The binder, an antibody Fv, covered a surface of the bacterial DNA repair protein RecO made up of a loop bearing tryptophan, histidine and aspartate, a neighbouring hydrophobic patch, and scattered acidic side chains. Every structure and binding effect described here was computed, not measured.

Target sequence: MKYQKLIGIIINRHVVKETDRFLTIYTLEEGKISVYARGVRSVKSKRGSQLDLFSHVRFELFEKNDRRTLTSVELIDGHHNSKTTLPNISRLFQIGELVDVLTAWHDPHPEVYDLLSAALANLSRFETPEYLYRFKKKLLDILGFGLPVIPSGIEGSQAIDDYIDTLVSRPLRAKINL

Starting design: VH: EVQLQQSGPVLVKPGASVKISCKASGYTFTSSAMHWVRQSNGKSLEWIGRIVPRFGRTSYKHNFKDKASLTVDKSSSTAYMELHSLTSEDSAVYYCARSPLGYWGQGTTLTVSS VL: QAVVTQESALTTSPGETVTLTCRSSTGAIAATHSPNWVQEKPDHLFTGLIAGTSIKLPGVPARFSGSLIGDKAALTITGAQTEDEAIYFCALRYRRHLVFGGGTKLTVL

Computed backbone of the complex, before any changes:
């Protein structure tokens, strides 16, 4: 049994019971981990508002057997500025999905954390299709998947998406929703 | 292309220590953890431990905690494993492998003669 | 300590579909165990095939796929080829630690 302090970004979440969630957090220290959060869906939960998708958090967990349970959270940045337009919301979901599907659990890539953190902090300032294309290129490079020779622009963006699809054996859901 | 080049075979007497190197190229060395694995007679694989090069942070299988020491030299993109107090049971082929185990070194044969 | 169990040997023929399995002594394998599949060919040539249950690693042929089936992790080869004759290891993550299975010798005749 052990308490642990981590820093990370919430990239996915799943409803459990009436008030609980499993959070997928990409952490600096431990890579992608699953954390059980009790009571965060209750009507007036203050912890629930700190644990929205794409929140940058410092948190503490208690580990027993195979379960990590959230014990405290400090919100560093909610990225609210990036959640004000539909294009930015779509890009947030695409970024989160890419990190989630392309990384293994408990496999730390500190430079993925750095890239994800920087991308979310700057998303509202760089509202071009080229921003997401550059994110994908950097992510693939950091993870060691190699890069096809791709011309810049929208045609290159489609080619890189097709390449990513070969790695995960399915179309990514987020790129369809807008 | 990702490559992990390990140091050559080693023959030592019981009680010695050895240091095996794993030089990485073709990727950003700090971007991934490095695992160490051995394959002994009987063909089973044993995970020894891992190191996260950016922080030098290590994790070991319990039975290797006092046997192995993992380090890195970021300036040369090289991971090291030092093995202590060697016995004949430590004779094996030792591998480095980049997380998530896609790329492996060629192996280093360690022979501990009695 | 956790024990990871695999079939000791399997035989298939070219063009057939074969499924290798991996079991944990601690119970059902979940996504958080991040099952890895590694191929060993003659002369100690190790290559990673699958990570994170189903992520295909660079250069891995399309015929290889990974999944969870029931309580087990699975590696499926759809249309096996003679060059797929090898030893296949499963590795499971228990937090920061890895545990390898005993390996499955696949013969393709």
């Amino acid at each position: 049994m052990k308490y642990q302090k981590l820093i990370g970004i919430i990239i996915n979440r799943h409803v459990v019971k009436e008030t609980d969630r499993f959070l997928t957090i990409y952490t600096l220290e431990e890579g992608k981990i699953s954390v059980y959060a009790r009571g965060v869906r209750s009507v007036k939960s203050k912890r629930g508002s700190q644990l929205d998708l794409f929140s940058h958090v410092r948190f503490e967990l208690f580990e027993k057997n195979d379960r990590r349970t959230l014990t405290s959270v400090e919100l560093i940045d909610g990225h609210h500025n990036s959640k004000t337009t539909l294009p930015n919301i779509s890009r947030l979901f695409q970024i989160g999905e890419l990190v989630d599907v392309l990384t293994a659990w408990h496999d730390p890539h500190p430079e993925v954390y750095d890239l994800l953190s920087a991308a979310l902090a700057n998303l509202s300032r760089f509202e071009t299709p080229e921003y997401l294309y550059r994110f994908k290129k950097k992510l693939l490079d950091i993870l060691g998947f190699g890069l096809p020779v791709i011309p810049s622009g929208i045609e290159g963006s489609q080619a890189i998406d097709d390449y990513i699809d070969t790695l995960v054996s399915r179309p990514l859901r987020a790129k369809i929703n807008l | 292309e990702v490559q992990l080049q390990q140091s050559g075979p080693v023959l030592v007497k019981p009680g010695a220590s050895v240091k095996i190197s794993c030089k990485a190229s073709g990727y950003t060395f700090t971007s991934s953890a490095m695992h160490w694995v051995r394959q002994s007679n009987g063909k089973s694989l044993e995970w020894i431990g891992r190191i996260v090069p950016r922080f030098g942070r290590t994790s070991y299988k319990h039975n290797f905690k006092d046997k192995a020491s993992l380090t890195v030299d970021k300036s040369s993109s090289t991971a090291y494993m030092e093995l202590h107090s060697l016995t004949s049971e430590d004779s094996a082929v030792y591998y480095c492998a980049r997380s998530p185990l896609g790329y492996w070194g060629q192996g280093t044969t360690l022979t501990v003669s009695s | 300590q956790a024990v990871v169990t695999q079939e000791s040997a399997l035989t298939t023929s070219p063009g057939e579909t074969v499924t290798l399995t991996c079991r944990s002594s601690t119970g059902a394998i979940a996504a958080t165990h991040s099952p890895n599949w590694v191929q060993e060919k003659p002369d100690h040539l190790f290559t990673g095939l699958i990570a994170g249950t189903s992520i295909k690693l660079p250069g891995v042929p399309a015929r290889f796929s990974g999944s969870l089936i029931g309580d087990k992790a699975a590696l499926t080869i759809t249309g096996a080829q003679t060059e797929d004759e090898a030893i296949y290891f499963c590795a499971l993550r228990y937090r920061r630690h890895l545990v390898f299975g005993g390996g499955t010798k696949l013969t393709v005749l």

Numbering is sequential along each chain. Binder residues are marked heavy or light, and all others belong to the target.

At the start, both chains met the target loop from Trp105 to His109. Heavy CDR-H1 and CDR-H2 covered the following helix at Pro110, Glu111 and Asp114. Light CDR-L2 lay against Leu102 and Phe145, while arginines in light CDR-L3 paired with Glu30 and Glu63.

## Candidate 1

The heavy Y103L, light S34V form of the binder was predicted to grip the target far less tightly than the starting design. Heavy Tyr103 had only grazed Gly144, and light Ser34 had hydrogen-bonded to the Trp105 backbone. The new complex could not be modelled reliably, so neither substitution could be singled out.

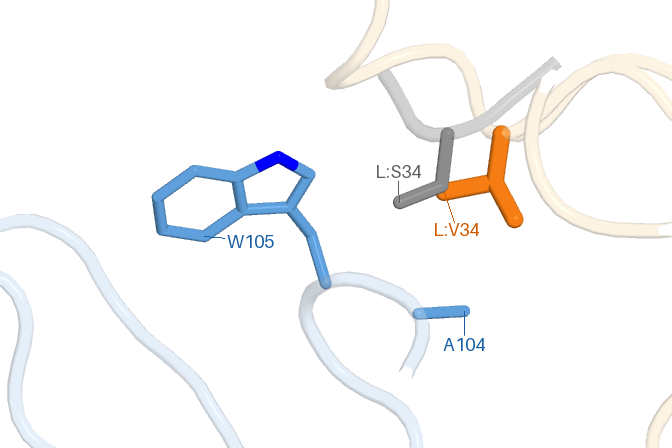
Light S34V beside Ala104 and Trp105, with the old side chain gray, the new one orange and target residues blue. Throughout, dashed lines are the polar contacts of just the one model drawn; the discussion ignores those that don't recur across predictions.

## Candidate 2

The binder was modified through heavy S99A, and its predicted affinity fell sharply. Heavy Ser99, in CDR-H3, had hydrogen-bonded to Asp107, and with alanine no dependable binding arrangement emerged. Since only a hydroxyl was removed, its bond to the carboxylate probably helped anchor the binder.

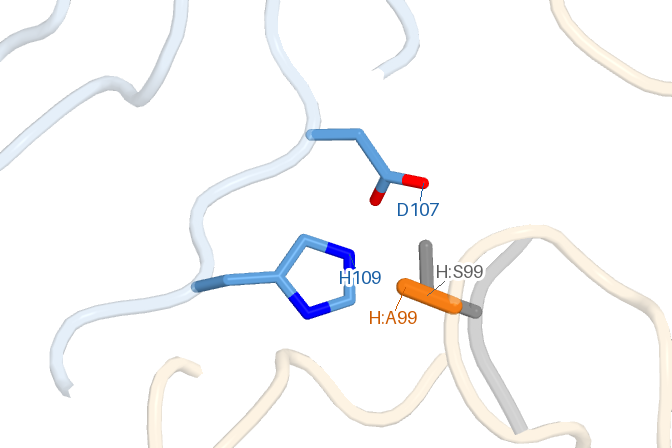
Heavy S99A with target Asp107 and His109.

## Candidate 3

As a result of heavy R50K and light R95Y, computed affinity decreased. Heavy Lys50 kept the hydrogen bond to the His106 backbone but lost arginine's contact with Pro108. Light Tyr95 replaced the salt bridge to Glu63 with a hydrogen bond and no longer lay against Arg68 or His106. Either substitution could have been responsible, and the starting design remained the current lead.

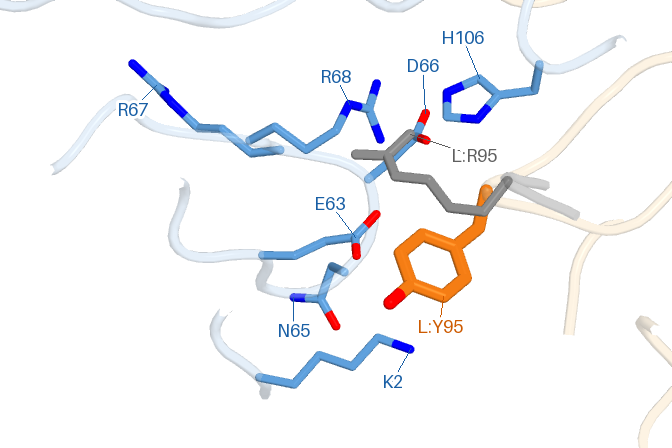
Light R95Y with target Glu63, Asn65, Arg68 and His106.

## Candidate 4

The light S34Y form gripped the target less tightly in the prediction. Serine's hydrogen bond to the Trp105 backbone gave way to one with the Leu102 backbone, and the ring pressed against Leu102, Thr103 and Ala104. Despite these gains, the added bulk may have displaced CDR-L1, since light Ala31 lost its backbone bond to Trp105.

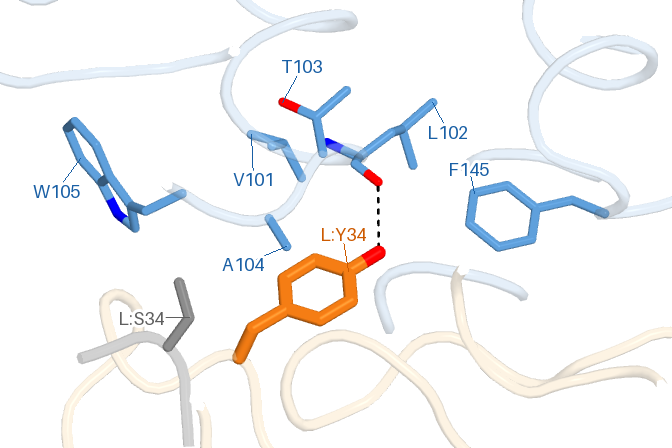
Light S34Y with target Leu102, Thr103, Ala104 and Trp105.

## Candidate 5

Light I55L was introduced, and the binder's modelled affinity rose. Leucine kept isoleucine's contacts with Leu102 and Phe145 and also reached Leu167, suggesting that a side chain branching farther from the backbone fitted this hydrophobic patch better. Elsewhere, light Arg95 gained a salt bridge to Asp66 and a hydrogen bond to the Asn65 backbone. This candidate became the current lead.

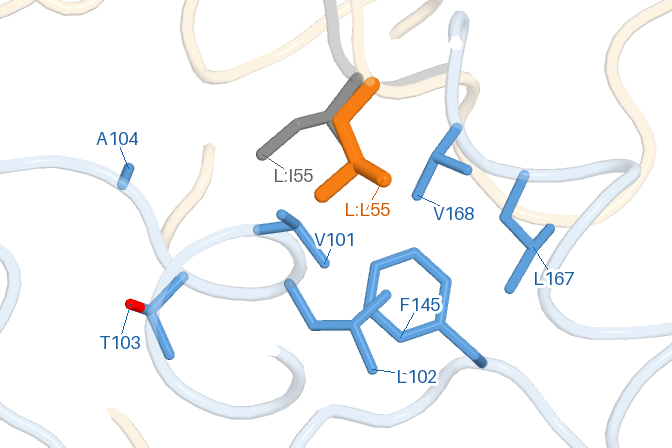
Light I55L with target Leu102, Phe145, Leu167 and Val168.

## Candidate 6

After light A31G and light R95S, predicted affinity held about level. Light Gly31 still bonded to Trp105 through its backbone, which needs no side chain. Light Ser95 exchanged salt bridges with Glu63 and Asp66 for a hydrogen bond to Glu63, so a positive charge there appeared dispensable. Neither substitution was kept.

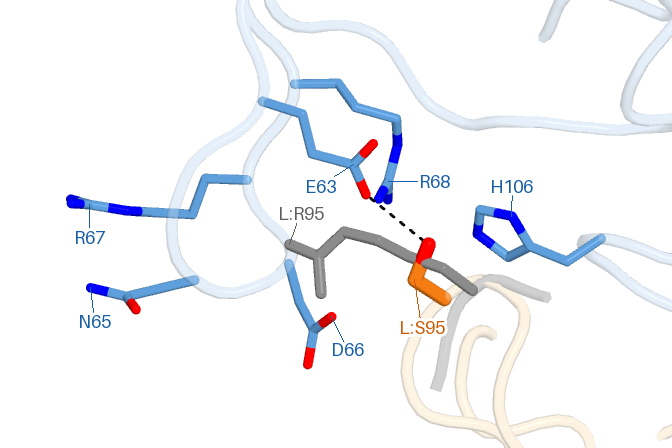
Light R95S with target Glu63, Asn65 and Asp66.

## Candidate 7

The heavy S32A form was predicted to grip about as tightly as the current lead. Serine had brushed His109 and Ile142, and alanine made similarly faint contact with Pro108 and His109. The hydroxyl seemed to contribute little at this CDR-H1 position, and the current lead stood.

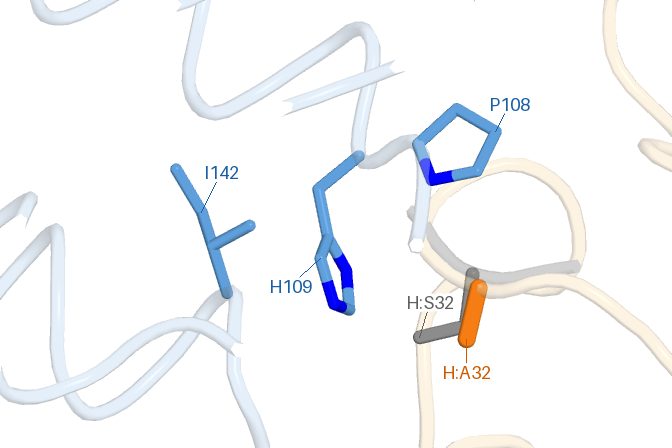
Heavy S32A with target Pro108, His109 and Ile142.

## Candidate 8

The binder was altered through heavy R57S and heavy P100K, and its computed affinity rose. Heavy Arg57 had only skimmed Glu29, and serine made no lasting contact. In CDR-H3, heavy Pro100 had scarcely reached Asp107, whereas lysine formed a salt bridge with it, hydrogen-bonded to His109 and lay against Phe145.

Lysine's charged tip and hydrocarbon stem suit an acid beside an aromatic ring, making it the likelier contributor, although it was not tested alone. Both substitutions entered the current lead.

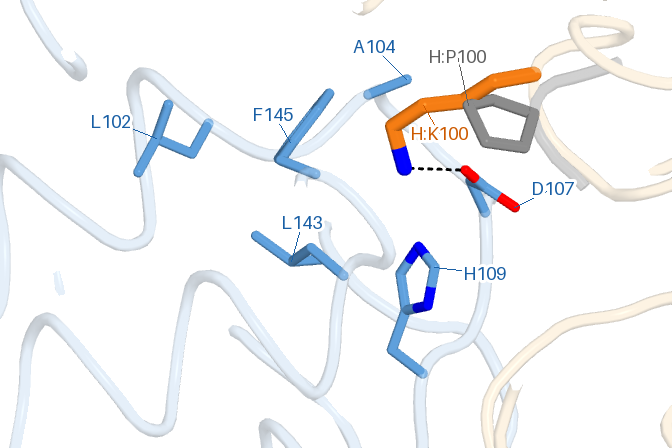
Heavy P100K with target Asp107, His109 and Phe145.

## Candidate 9

As a result of heavy T30Y and light R93S, predicted affinity increased. Heavy Tyr30 rested against Glu111, where threonine had made a hydrogen bond. Light Arg93 had bonded to the backbone of Trp105 and His106, while the smaller serine bonded to His106 alone.

Elsewhere, heavy Arg54 gained a salt bridge to Glu111, heavy Ser99 bonded to His109 and light Pro58 reached Leu167, though some hydrogen bonds disappeared, including that from light Ser34 to Trp105. The benefit may have come from this wider resettling. Both substitutions were carried forward in the current lead.

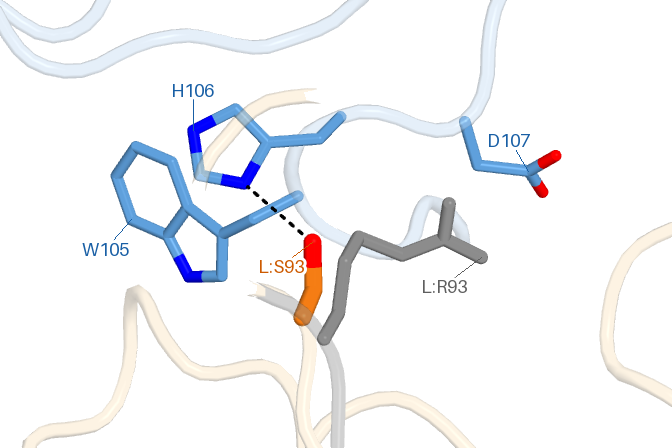
Light R93S with target Trp105, His106 and Asp107.

## Candidate 10

The heavy F55H, light T32G form was modelled as gripping less tightly. Heavy His55 still met Pro110 but lost phenylalanine's contact with Leu28. Light Thr32 had leaned on Trp105 and made a backbone hydrogen bond to His106, whereas glycine hardly touched either. Light Ala31 and light Ser93 also lost their bonds to that loop. Each substitution removed nonpolar contact, so both may have contributed.

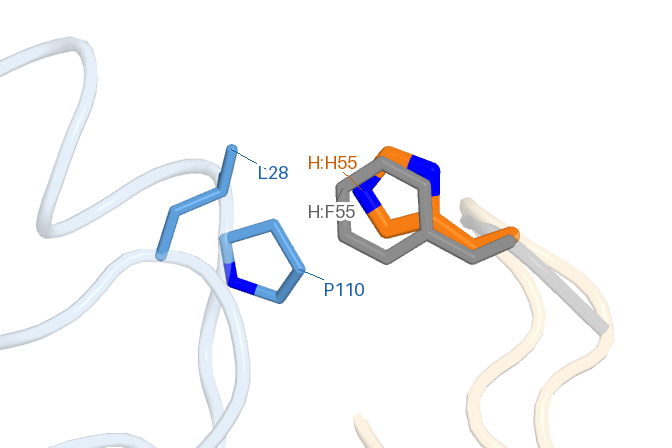
Heavy F55H with target Leu28 and Pro110.

## Candidate 11

Heavy S32I and light P58W were introduced, and the binder's expected affinity fell. Heavy Ile32 pressed on His109, which serine had only grazed, and heavy Ser99 lost its bond to that histidine. Light Trp58 met Tyr163 in place of proline's partners, Phe145 and Leu167. Crowding near His109 and poorer coverage of the hydrophobic patch were both plausible causes.

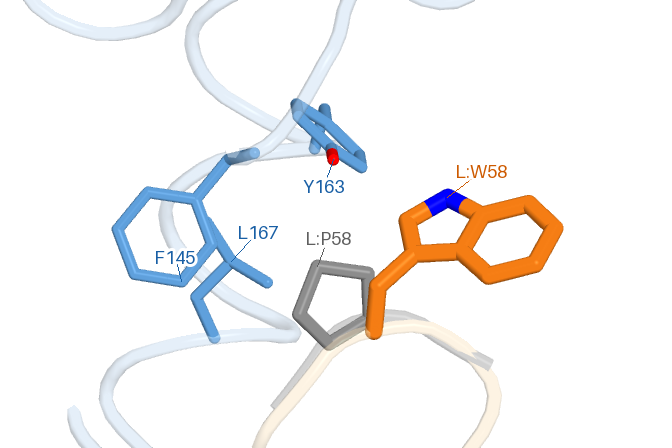
Light P58W with target Phe145, Tyr163 and Leu167.

## Candidate 12

With light R95K, computed affinity stayed about the same. Lysine lay against Arg68 and gave up arginine's salt bridge to Glu63, but light Arg96 took over that pairing, which may have compensated. The current lead was unchanged.

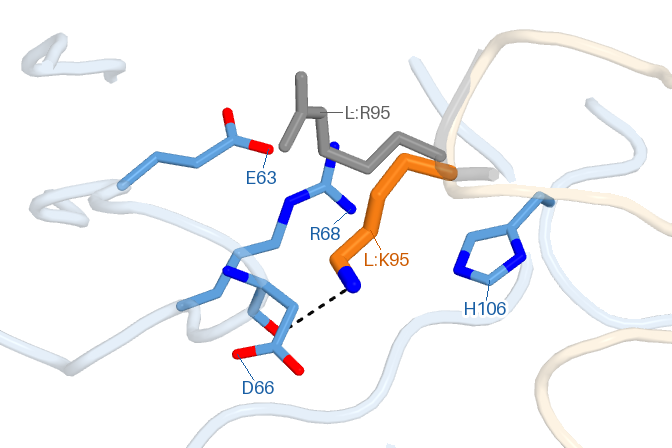
Light R95K with target Glu63, Asp66, Arg68 and His106.

## Candidate 13

The light A31S form was predicted to hold the target about as tightly as the current lead and was not adopted. Serine preserved the backbone hydrogen bond to Trp105, as glycine had. Small side chains seemed interchangeable here, presumably because the main chain made the contact.

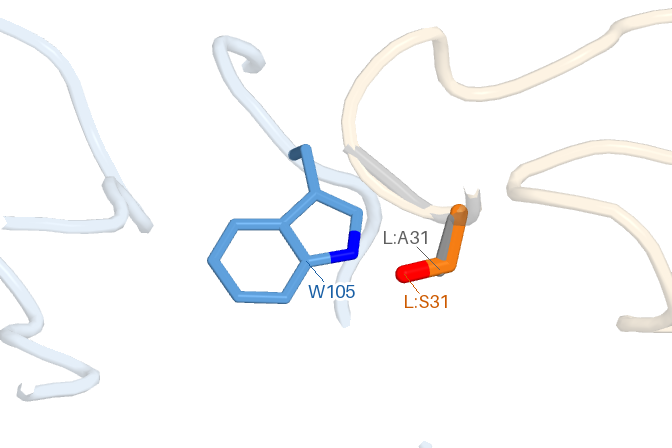
Light A31S with target Trp105.

## Candidate 14

The binder was modified through heavy S32R, and its predicted affinity fell steeply. Where serine had made only glancing contacts, arginine lay against His109 and hydrogen-bonded to the Leu143 backbone. However, heavy Ser31 lost Ile142, heavy Val52 lost Pro110, and heavy Arg54 lost its salt bridge to Glu111. The long, charged side chain probably shifted the heavy chain loops, consistent with alanine having been tolerated and the isoleucine candidate having fared worse.

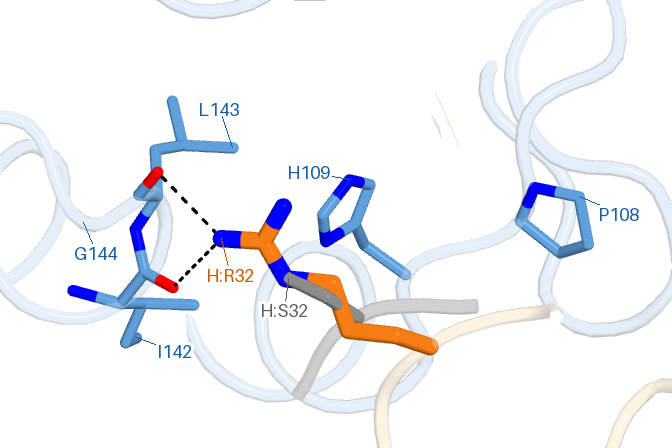
Heavy S32R with target His109, Ile142 and Leu143.

## Candidate 15

Following heavy Y30F and light R96I, modelled affinity was little changed. Heavy Phe30 touched Glu111 more faintly than tyrosine had. Light Ile96 lost the salt bridge to Glu30 and merely brushed His106, but it also removed a positive charge from beside Arg68. These effects may have offset each other, and neither substitution was kept.

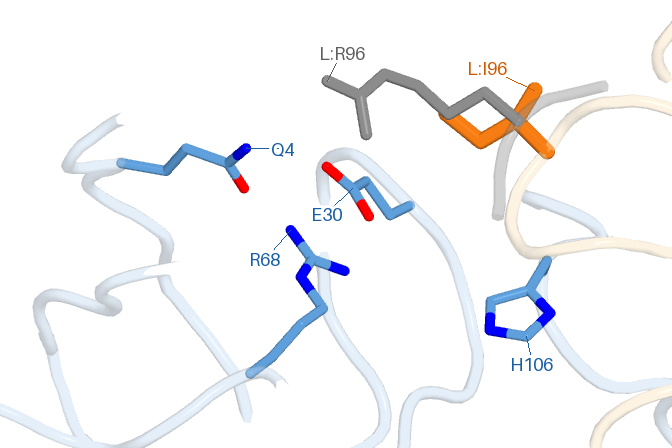
Light R96I with target Gln4, Glu30, Arg68 and His106.

## Candidate 16

The light S93F form was computed to grip about as tightly as the current lead. Phenylalanine lay against His106 in place of serine's hydrogen bond. New bonds elsewhere, including heavy Lys100 to the Leu143 backbone and light Ser34 to the Trp105 backbone, apparently balanced contacts lost by heavy Arg50 and light Ala31. The current lead was retained.

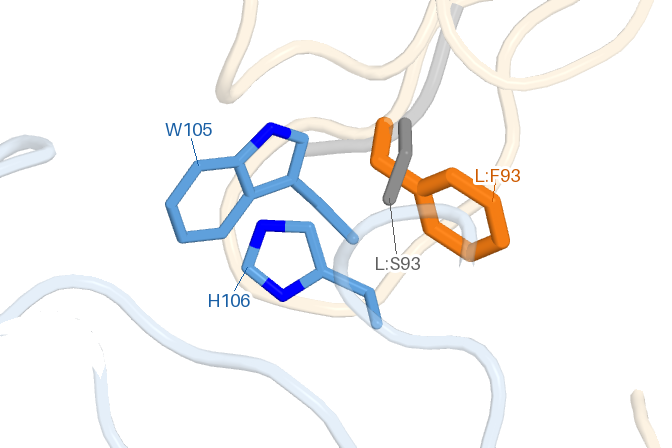
Light S93F with target Trp105 and His106.

## The final design

Candidate 9 was the best overall, with predicted binding far stronger than at the start. It carried heavy T30Y, heavy R57S, heavy P100K, light I55L and light R93S.

Final design: VH: EVQLQQSGPVLVKPGASVKISCKASGYTFYSSAMHWVRQSNGKSLEWIGRIVPRFGSTSYKHNFKDKASLTVDKSSSTAYMELHSLTSEDSAVYYCARSKLGYWGQGTTLTVSS VL: QAVVTQESALTTSPGETVTLTCRSSTGAIAATHSPNWVQEKPDHLFTGLIAGTSLKLPGVPARFSGSLIGDKAALTITGAQTEDEAIYFCALSYRRHLVFGGGTKLTVL

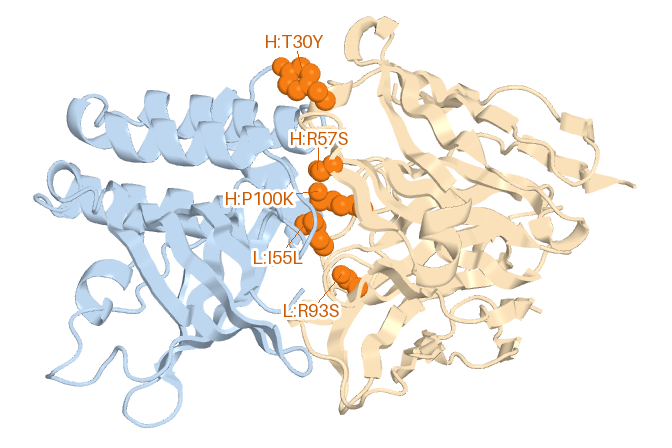
The whole final complex, with the target pale blue, the binder pale orange and side chains that differ from the start as orange spheres.

## What the target favored

The predictions favored polar partners for Asp107 and His109: a hydroxyl at heavy 99 and, on the evidence of a paired substitution, lysine at heavy 100. The patch formed by Leu102, Phe145, Leu167 and Val168 preferred leucine to isoleucine at light 55, with light Pro58 alongside. Heavy Val52 and heavy Phe55 supplied nonpolar cover for Pro110, heavy Arg54 paired with Glu111 and Asp114, and light Thr32 supported Trp105. Tyrosine at heavy 30 and serine at light 93 were favored together, though phenylalanine appeared acceptable at either.

The predictions were permissive about small residues at light 31 and about losing the charge at light 95 or light 96. They argued against removing the heavy 99 hydroxyl and against bulk at heavy 32 or light 34, where larger side chains gained contacts of their own while other binder residues lost theirs. Less certainly, because the substitutions came in pairs, they also disfavored histidine at heavy 55, glycine at light 32 and tryptophan at light 58.